Scientist: The target is ribosomal protein S27 from Alphaproteobacteria.

Target sequence: MLTALVLVCSIVATPDLRNCDALNARIVMLVPQAYESPVTCAMHGQAYLAETAIGRALSGNDRVKIVCLRQEALNELIAKLPNQ

Starting binder: MSVEEILKEKALKLIELLESGKEEEAQKLAEEIVKLMKENKISGLPFKDPKYPKLTISLYAVPYENDEGEKDGVYIILEDENGEAEAYWVIVKN

In silico complex, binder last:
């Protein structure tokens, strides 16, 4: 089971999309459902973003990266983030 | 080259452009990818390549709608050996 983490990064801050991560993204969204495959996880991540005001208002400087993680890796990532 | 081989080559180039911050070139290439996939009725293309031996790469073209109307999107999905993934997503401009 995979959870989608949707990252909206700035092309100015992270011109190399590999460097777009939860610590430097403008916006970090956690999709509240889990999925069985990387393809469905990525597509639902994008669909979730597209239904938000944020996703409808993305600018030309915005880059979207979707990270599909198992719960263990997600828990490790969340533990590293500052308090939301 | 077959259409599938052309698409694989374009997908690998798109990855490189997105990782280099070359957004204008990436946008133009994504537009070419969408056109080619639509013309050949291909919605998704999973493949492996020796350049990325530990990854399975998938290329998808999917319709997208925002406040400006109907658009298309291109996904590049990079699945690792553990079944986790990162996906780059590109909106194709009108």
């Amino acid at each position: 089971m995979l959870t989608a983490l949707v990252l909206v990064c700035s092309i100015v801050a992270t011109p190399d999309l590999r460097n777009c991560d939860a610590l430097n993204a403008r916006i970090v969204m956690l999709v509240p459902q889990a999925y069985e495959s990387p393809v469905t996880c990525a597509m639902h991540g994008q669909a979730y973003l597209a239904e938000t005001a944020i996703g409808r208002a993305l600018s030309g400087n915005d880059r979207v990266k979707i990270v599909c993680l198992r719960q263990e890796a997600l828990n490790e990532l969340i533990a590293k983030l500052p308090n939301q | 080259m077959s259409v599938e081989e052309i698409l694989k080559e374009k997908a690998l180039k798109l990855i490189e452009l997105l990782e280099s911050g070359k957004e204008e070139e990436a946008q133009k290439l994504a537009e070419e990818i969408v056109k080619l996939m639509k013309e050949n009725k291909i919605s998704g293309l999973p493949f492996k390549d020796p350049k990325y031996p530990k990854l399975t790469i998938s290329l998808y073209a999917v319709p997208y709608e925002n406040d400006e109307g109907e658009k298309d999107g291109v996904y590049i999905i990079l699945e690792d050996e553990n079944g986790e993934a990162e996906a780059y997503w590109v909106i194709v401009k009108n």

All structures and changes in binding discussed here are computed predictions, not measurements.

What does D67E do in the binder?

Colleague: D67 sits in a loop, where it lies against the target's R56 and forms a salt bridge with it. The substitution is predicted to be tolerated, without any gain, so the parent stays. E67 has no lasting contact with the target, which suggests that this bridge contributes little.

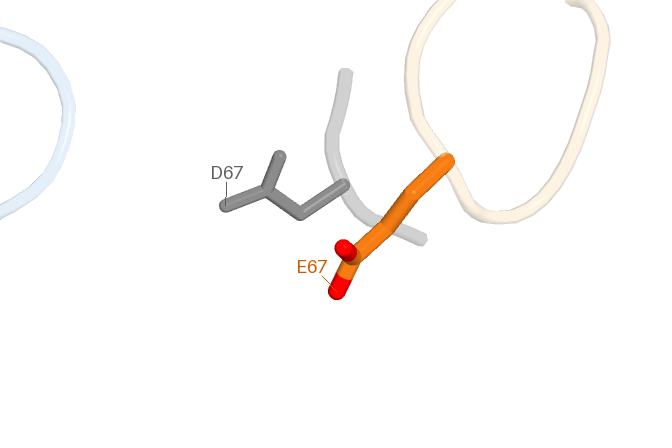
D67E, with the old binder laid onto the new pose, the old side chain gray and the new one orange; target residues, blue in close-ups, are too distant to appear. In every panel, a dashed line is a polar contact in that particular model; the text counts only contacts that most of the models share.

Scientist: What about S20A, in the first helix?

Colleague: S20 only grazes the target's P15. The variant is predicted to bind worse. Alanine grazes P15 too, while elsewhere the binder's D67 loses its bridge to target R56. That bridge looks dispensable in D67E, so the contacts don't really explain this result.

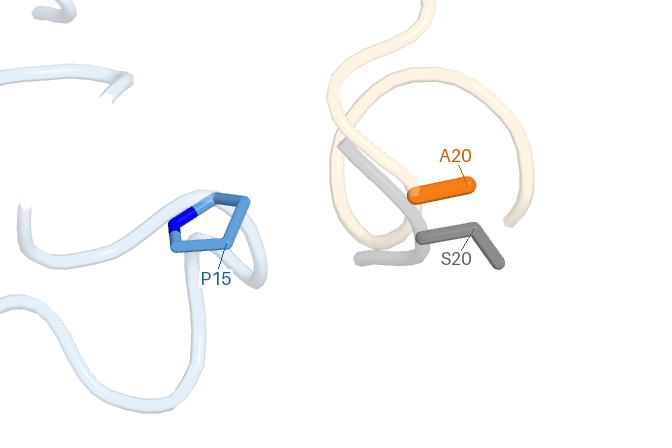
S20A beside target P15.

Scientist: And A87F, in strand 6?

Colleague: A87 makes a backbone hydrogen bond with the backbone of target I66. The predicted effect is strongly negative, and the binder can no longer be placed reliably. Pairing two strands brings them close together, so there is probably no room here for a phenyl ring.

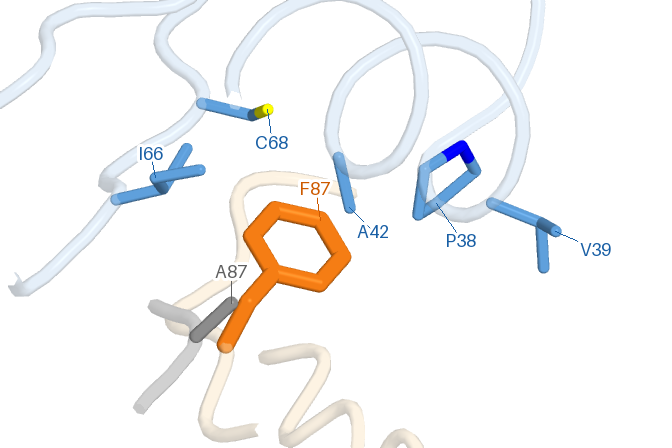
A87F with target P38, V39, A42, I66 and C68.

Scientist: How does W89E fare, further along that strand?

Colleague: W89 rests against target Q46 and V64, and pairs its backbone with V64. The modelled interface deteriorates sharply. Glutamate touches and hydrogen-bonds to Q46, but both interactions with V64 disappear, as does the bond from binder L18's backbone to target R63. A new polar contact seems a poor exchange for an aromatic ring covering a nonpolar patch.

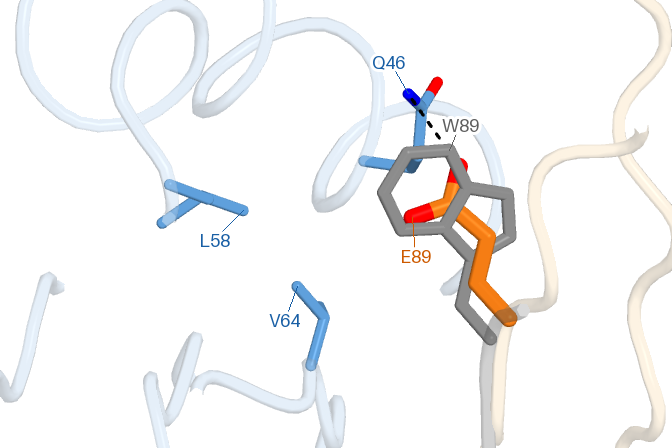
W89E with target Q46, L58 and V64.

Scientist: What happens with E84Y?

Colleague: E84, also in strand 6, lies against target L69 and R70 and hydrogen-bonds to the R70 backbone. By the model, this variant is far less likely to bind. No trustworthy arrangement of the complex emerges, so its contacts are unknown. Perhaps the carboxylate secures this end of the strand in a way that bulky tyrosine cannot.

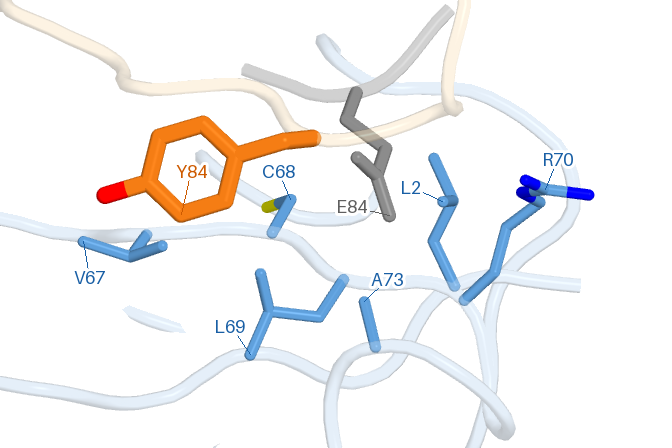
E84Y with target residues including C68, L69 and R70.

Scientist: What does E23A do in the second helix?

Colleague: E23 touches target I11 and forms a salt bridge with target R63. The substitution is predicted to be damaging. Alanine scarcely reaches either residue, and binder L18 loses its backbone hydrogen bond to R63. The glutamate may both pair with the arginine's charge and hold it in place for that second interaction.

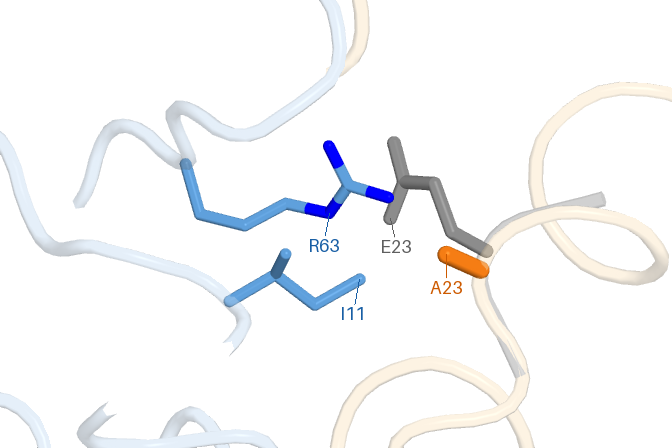
E23A with target I11 and R63.

Scientist: And Y64F, which removes a hydroxyl?

Colleague: Y64, in strand 3, sits against target Q46 and A50. The modelled interface improves, and this variant becomes the parent. F64 keeps the Q46 contact and adds none, so the contacts offer no clear explanation. Possibly a plain ring suits this helical surface because it avoids the cost of taking a hydroxyl out of water.

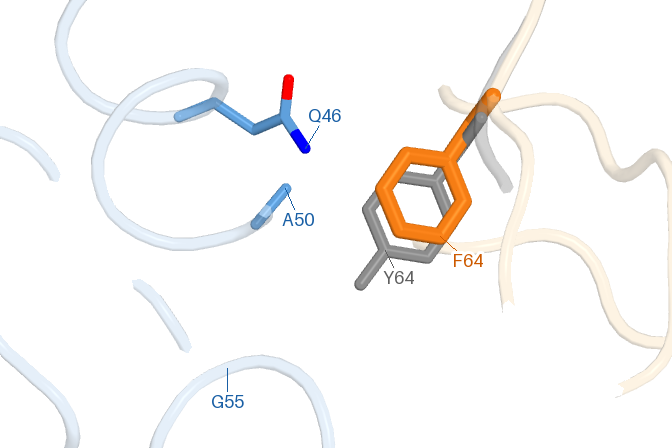
Y64F with target Q46, A50 and G55.

Scientist: On that parent, what about E23W?

Colleague: This replaces the glutamate that touches target I11 and pairs with target R63. The variant is predicted to bind much worse. Tryptophan contacts target I11, L17 and R63, but the salt bridge goes, along with the backbone hydrogen bond between binder G21 and target P15. As with alanine, losing the charge probably hurts, and the added bulk may also displace the neighboring loop.

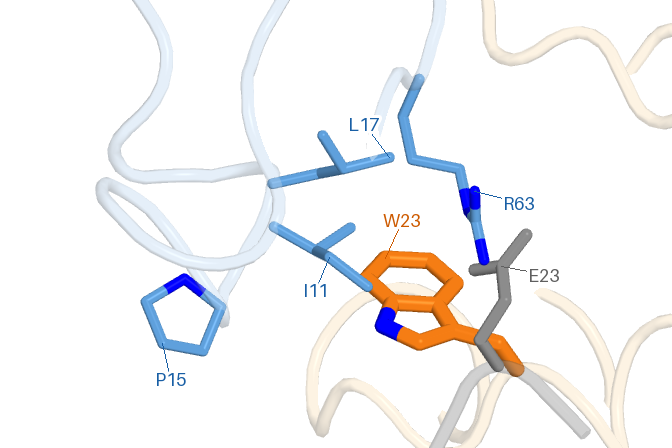
E23W with target I11, P15, L17 and R63.

Scientist: What comes of W89Y?

Colleague: The tryptophan covers target Q46 and V64 and shares a backbone hydrogen bond with V64. Tyrosine is predicted to be advantageous, and it joins Y64F in the parent. It preserves all those interactions, while binder L18 gains packing and a backbone bond with target L17, and binder F64 reaches target L49. The smaller ring may keep the coverage that glutamate loses while letting the binder settle more closely.

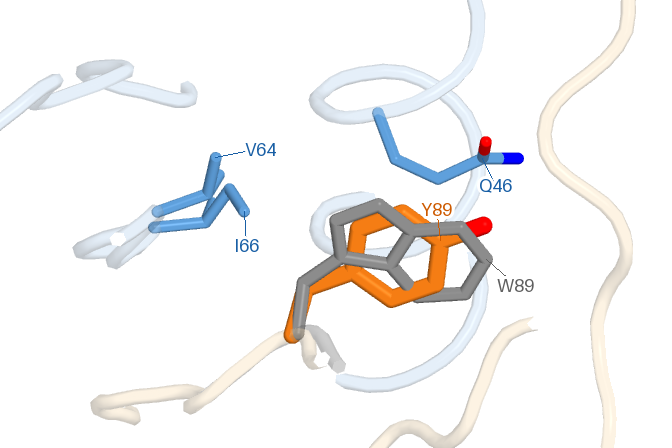
W89Y with target Q46, V64 and I66.

Scientist: How about V62A, in strand 2?

Colleague: In this parent, V62 leans on target M43. The predicted effect is negative, so valine stays. Alanine hardly reaches M43, binder F64 loses target L49 and G55, and binder L18 no longer nestles against target L17. A new contact between binder A85 and target P38 apparently cannot compensate. Valine's branches likely fill space that supports the surrounding packing.

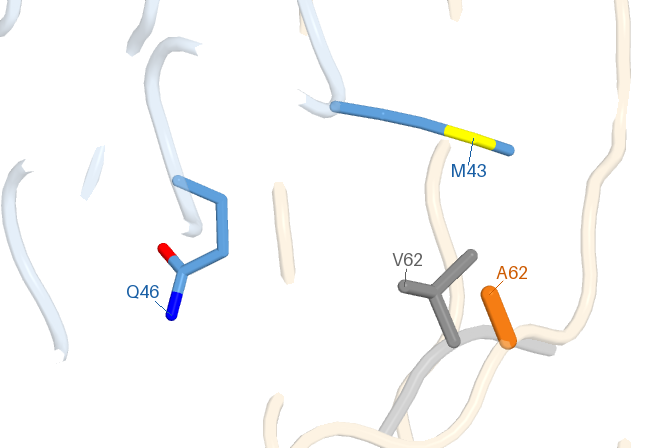
V62A with target M43 and Q46.

Scientist: And N66A, in strand 3?

Colleague: N66 touches target A50 and hydrogen-bonds to its backbone. Predicted binding is about the same, and the parent is kept. Alanine has no consistent partner, and the backbone bonds around binder residues 18 to 21 rearrange, with some lost and others gained. The asparagine's bond may be worth little, or those shifts may offset its loss.

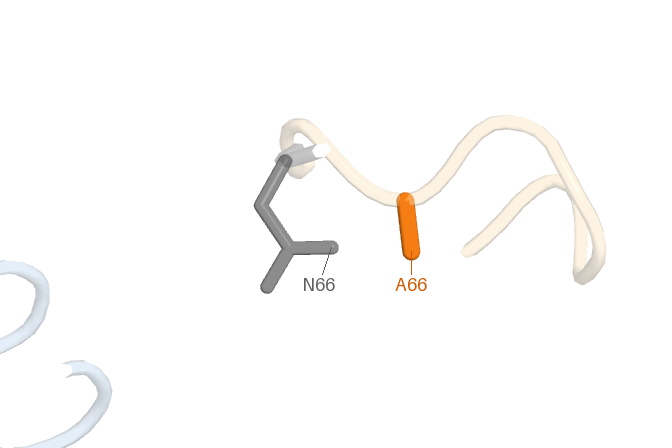
N66A, with the old binder laid onto the new pose and no target residue near enough to draw.

Scientist: What is the effect of Y60E?

Colleague: Y60, in strand 2, lies across target V39 and M43. The substitution is predicted to be severely damaging. Glutamate keeps V39 but loses M43, and the backbone bonds from binder L18 and G21 to target L17 and P15 vanish. The likely problem is a charge placed on a hydrophobic patch that the ring otherwise covers.

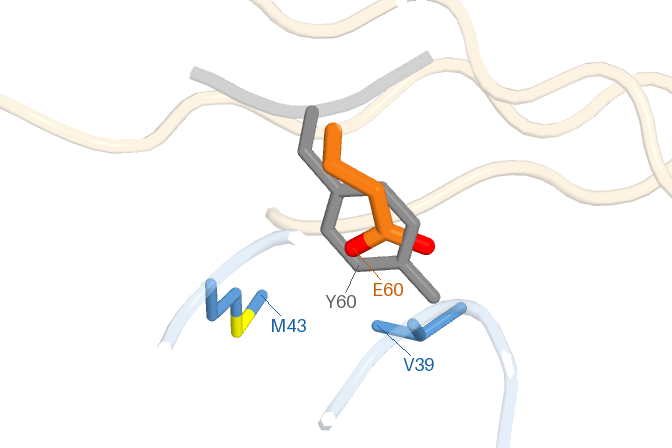
Y60E with target V39 and M43.

Scientist: What about Y75L, in strand 5?

Colleague: Y75 contacts target A42, M43, Q46 and I66, and hydrogen-bonds to the A42 backbone. The variant is more likely to bind, by the model, and becomes the parent. Leucine touches only A42 and M43, so extra contact is not the explanation. A compact, nonpolar side chain may simply fit this helix more comfortably than tyrosine does.

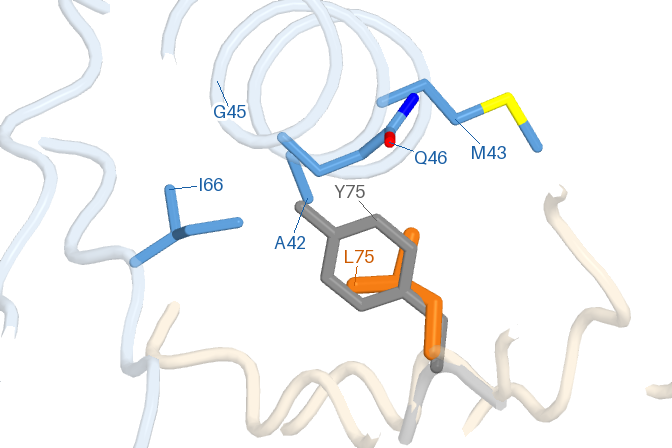
Y75L with target A42, M43, G45, Q46 and I66.

Scientist: How does K93H do?

Colleague: K93, in the binder's terminal loop, just brushes target G60. The predicted effect is neutral, and lysine stays. Histidine makes no persistent contact, which fits a position at the fringe of the interface.

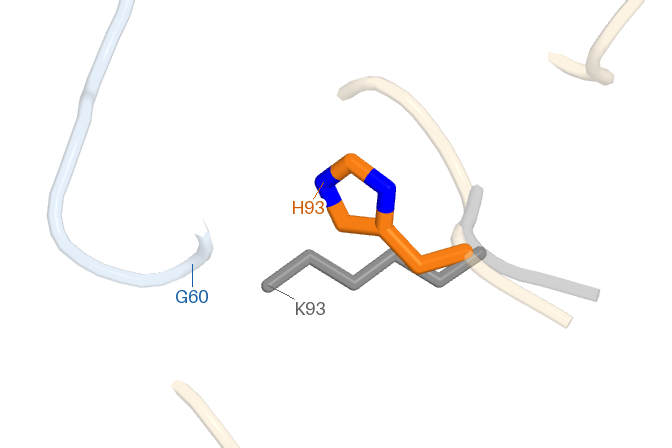
K93H near target G60.

Scientist: And reversing the charge with K93E?

Colleague: The starting point is the same lysine, skimming target G60. The modelled interface neither improves nor deteriorates appreciably, so the parent is unchanged. Glutamate also finds no stable partner, suggesting that charge matters little here.

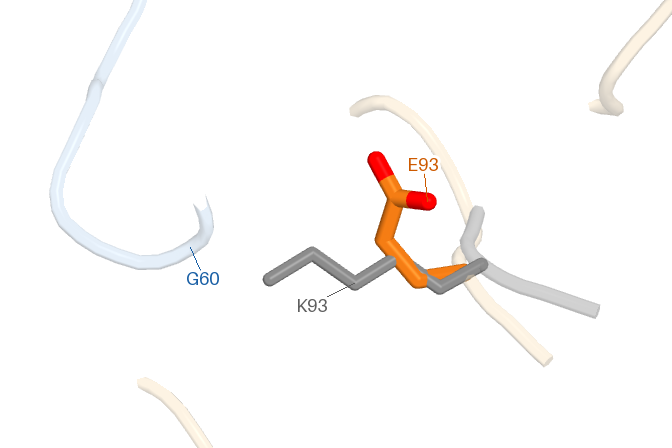
K93E near target G60.

Scientist: What does Y89R do?

Colleague: Y89 now hydrogen-bonds to target Q46, rests against Q46 and V64, and pairs with the V64 backbone. With arginine, the design is predicted to bind worse, so tyrosine stays. R89 still touches both residues but makes neither hydrogen bond, and binder F64 loses target L49, among other shifts. Together with the glutamate result, this suggests that the site prefers a neutral aromatic ring to a flexible side chain of either charge.

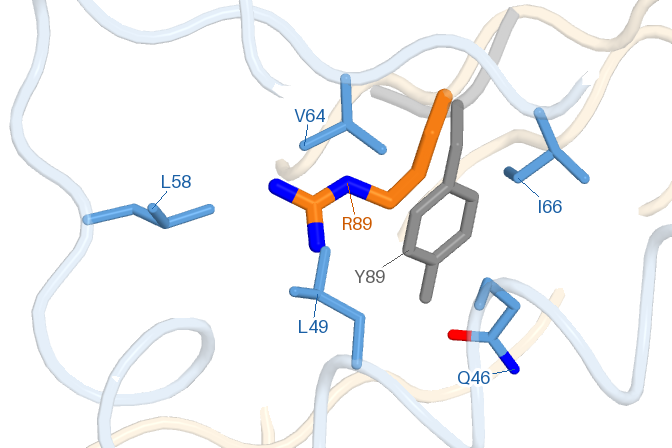
Y89R with target Q46, L49, L58, V64 and I66.

Scientist: And E86Y, in strand 6?

Colleague: E86 lies along target K65 and V67, forming a salt bridge with K65. Tyrosine is predicted to be tolerated, with no clear advantage, and is not carried forward. It stays against K65 but gives up the bridge and V67, while binder A85 gains target P38. Packing a ring along the lysine may make up for the lost charge pair.

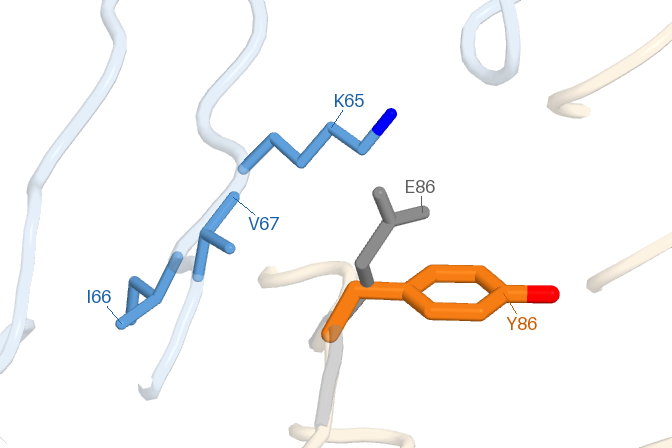
E86Y with target K65, I66 and V67.

Scientist: Which design is best overall?

Colleague: The one carrying Y64F/Y75L/W89Y. It is predicted to bind far better than the starting binder, and its interface is modelled with confidence.

Final binder: MSVEEILKEKALKLIELLESGKEEEAQKLAEEIVKLMKENKISGLPFKDPKYPKLTISLYAVPFENDEGEKDGVLIILEDENGEAEAYYVIVKN

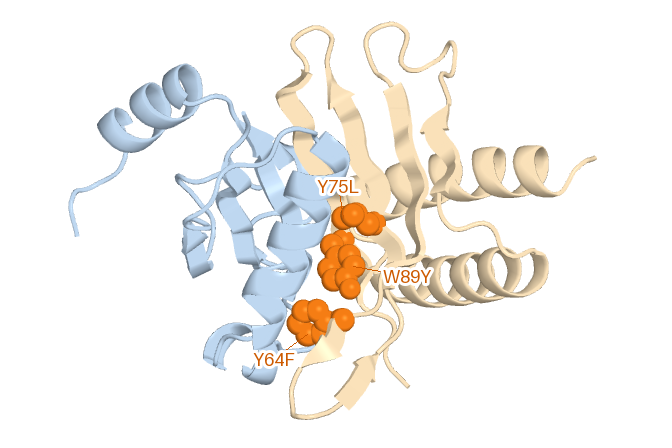
The final complex, with the target pale blue, the binder pale orange and the side chains changed by Y64F/Y75L/W89Y as orange spheres.

Scientist: So what does this target want from a binder?

Colleague: The predictions favor a strand that pairs with the target's own, joining the backbones of binder A85, A87 and Y89 to target C68, I66 and V64. On that binder strand, they favor glutamate at 84, a small residue at 87 and an aromatic ring at 89, with tyrosine ahead of tryptophan.

Beside it, they favor a well-fitted hydrophobic surface over the target's V39, A42, M43, L49 and A50. The binder supplies this with a ring at 60, valine at 62, phenylalanine at 64 and leucine at 75. Binder I77 also lies there, though no variant tests it. Fit seems to matter more than size, since each retained substitution makes a side chain smaller, yet trimming V62 is predicted to hurt.

Among the salt bridges, the one from binder E23 to target R63 appears worth keeping, whereas those from binder 67 and 86 can go at little predicted cost. Binder positions 66 and 93 also accept the substitutions tried. The changes to avoid in the binder, by the model, are charge at 60 or 89, bulky rings at 23, 84 or 87, and alanine at 20, 23 or 62.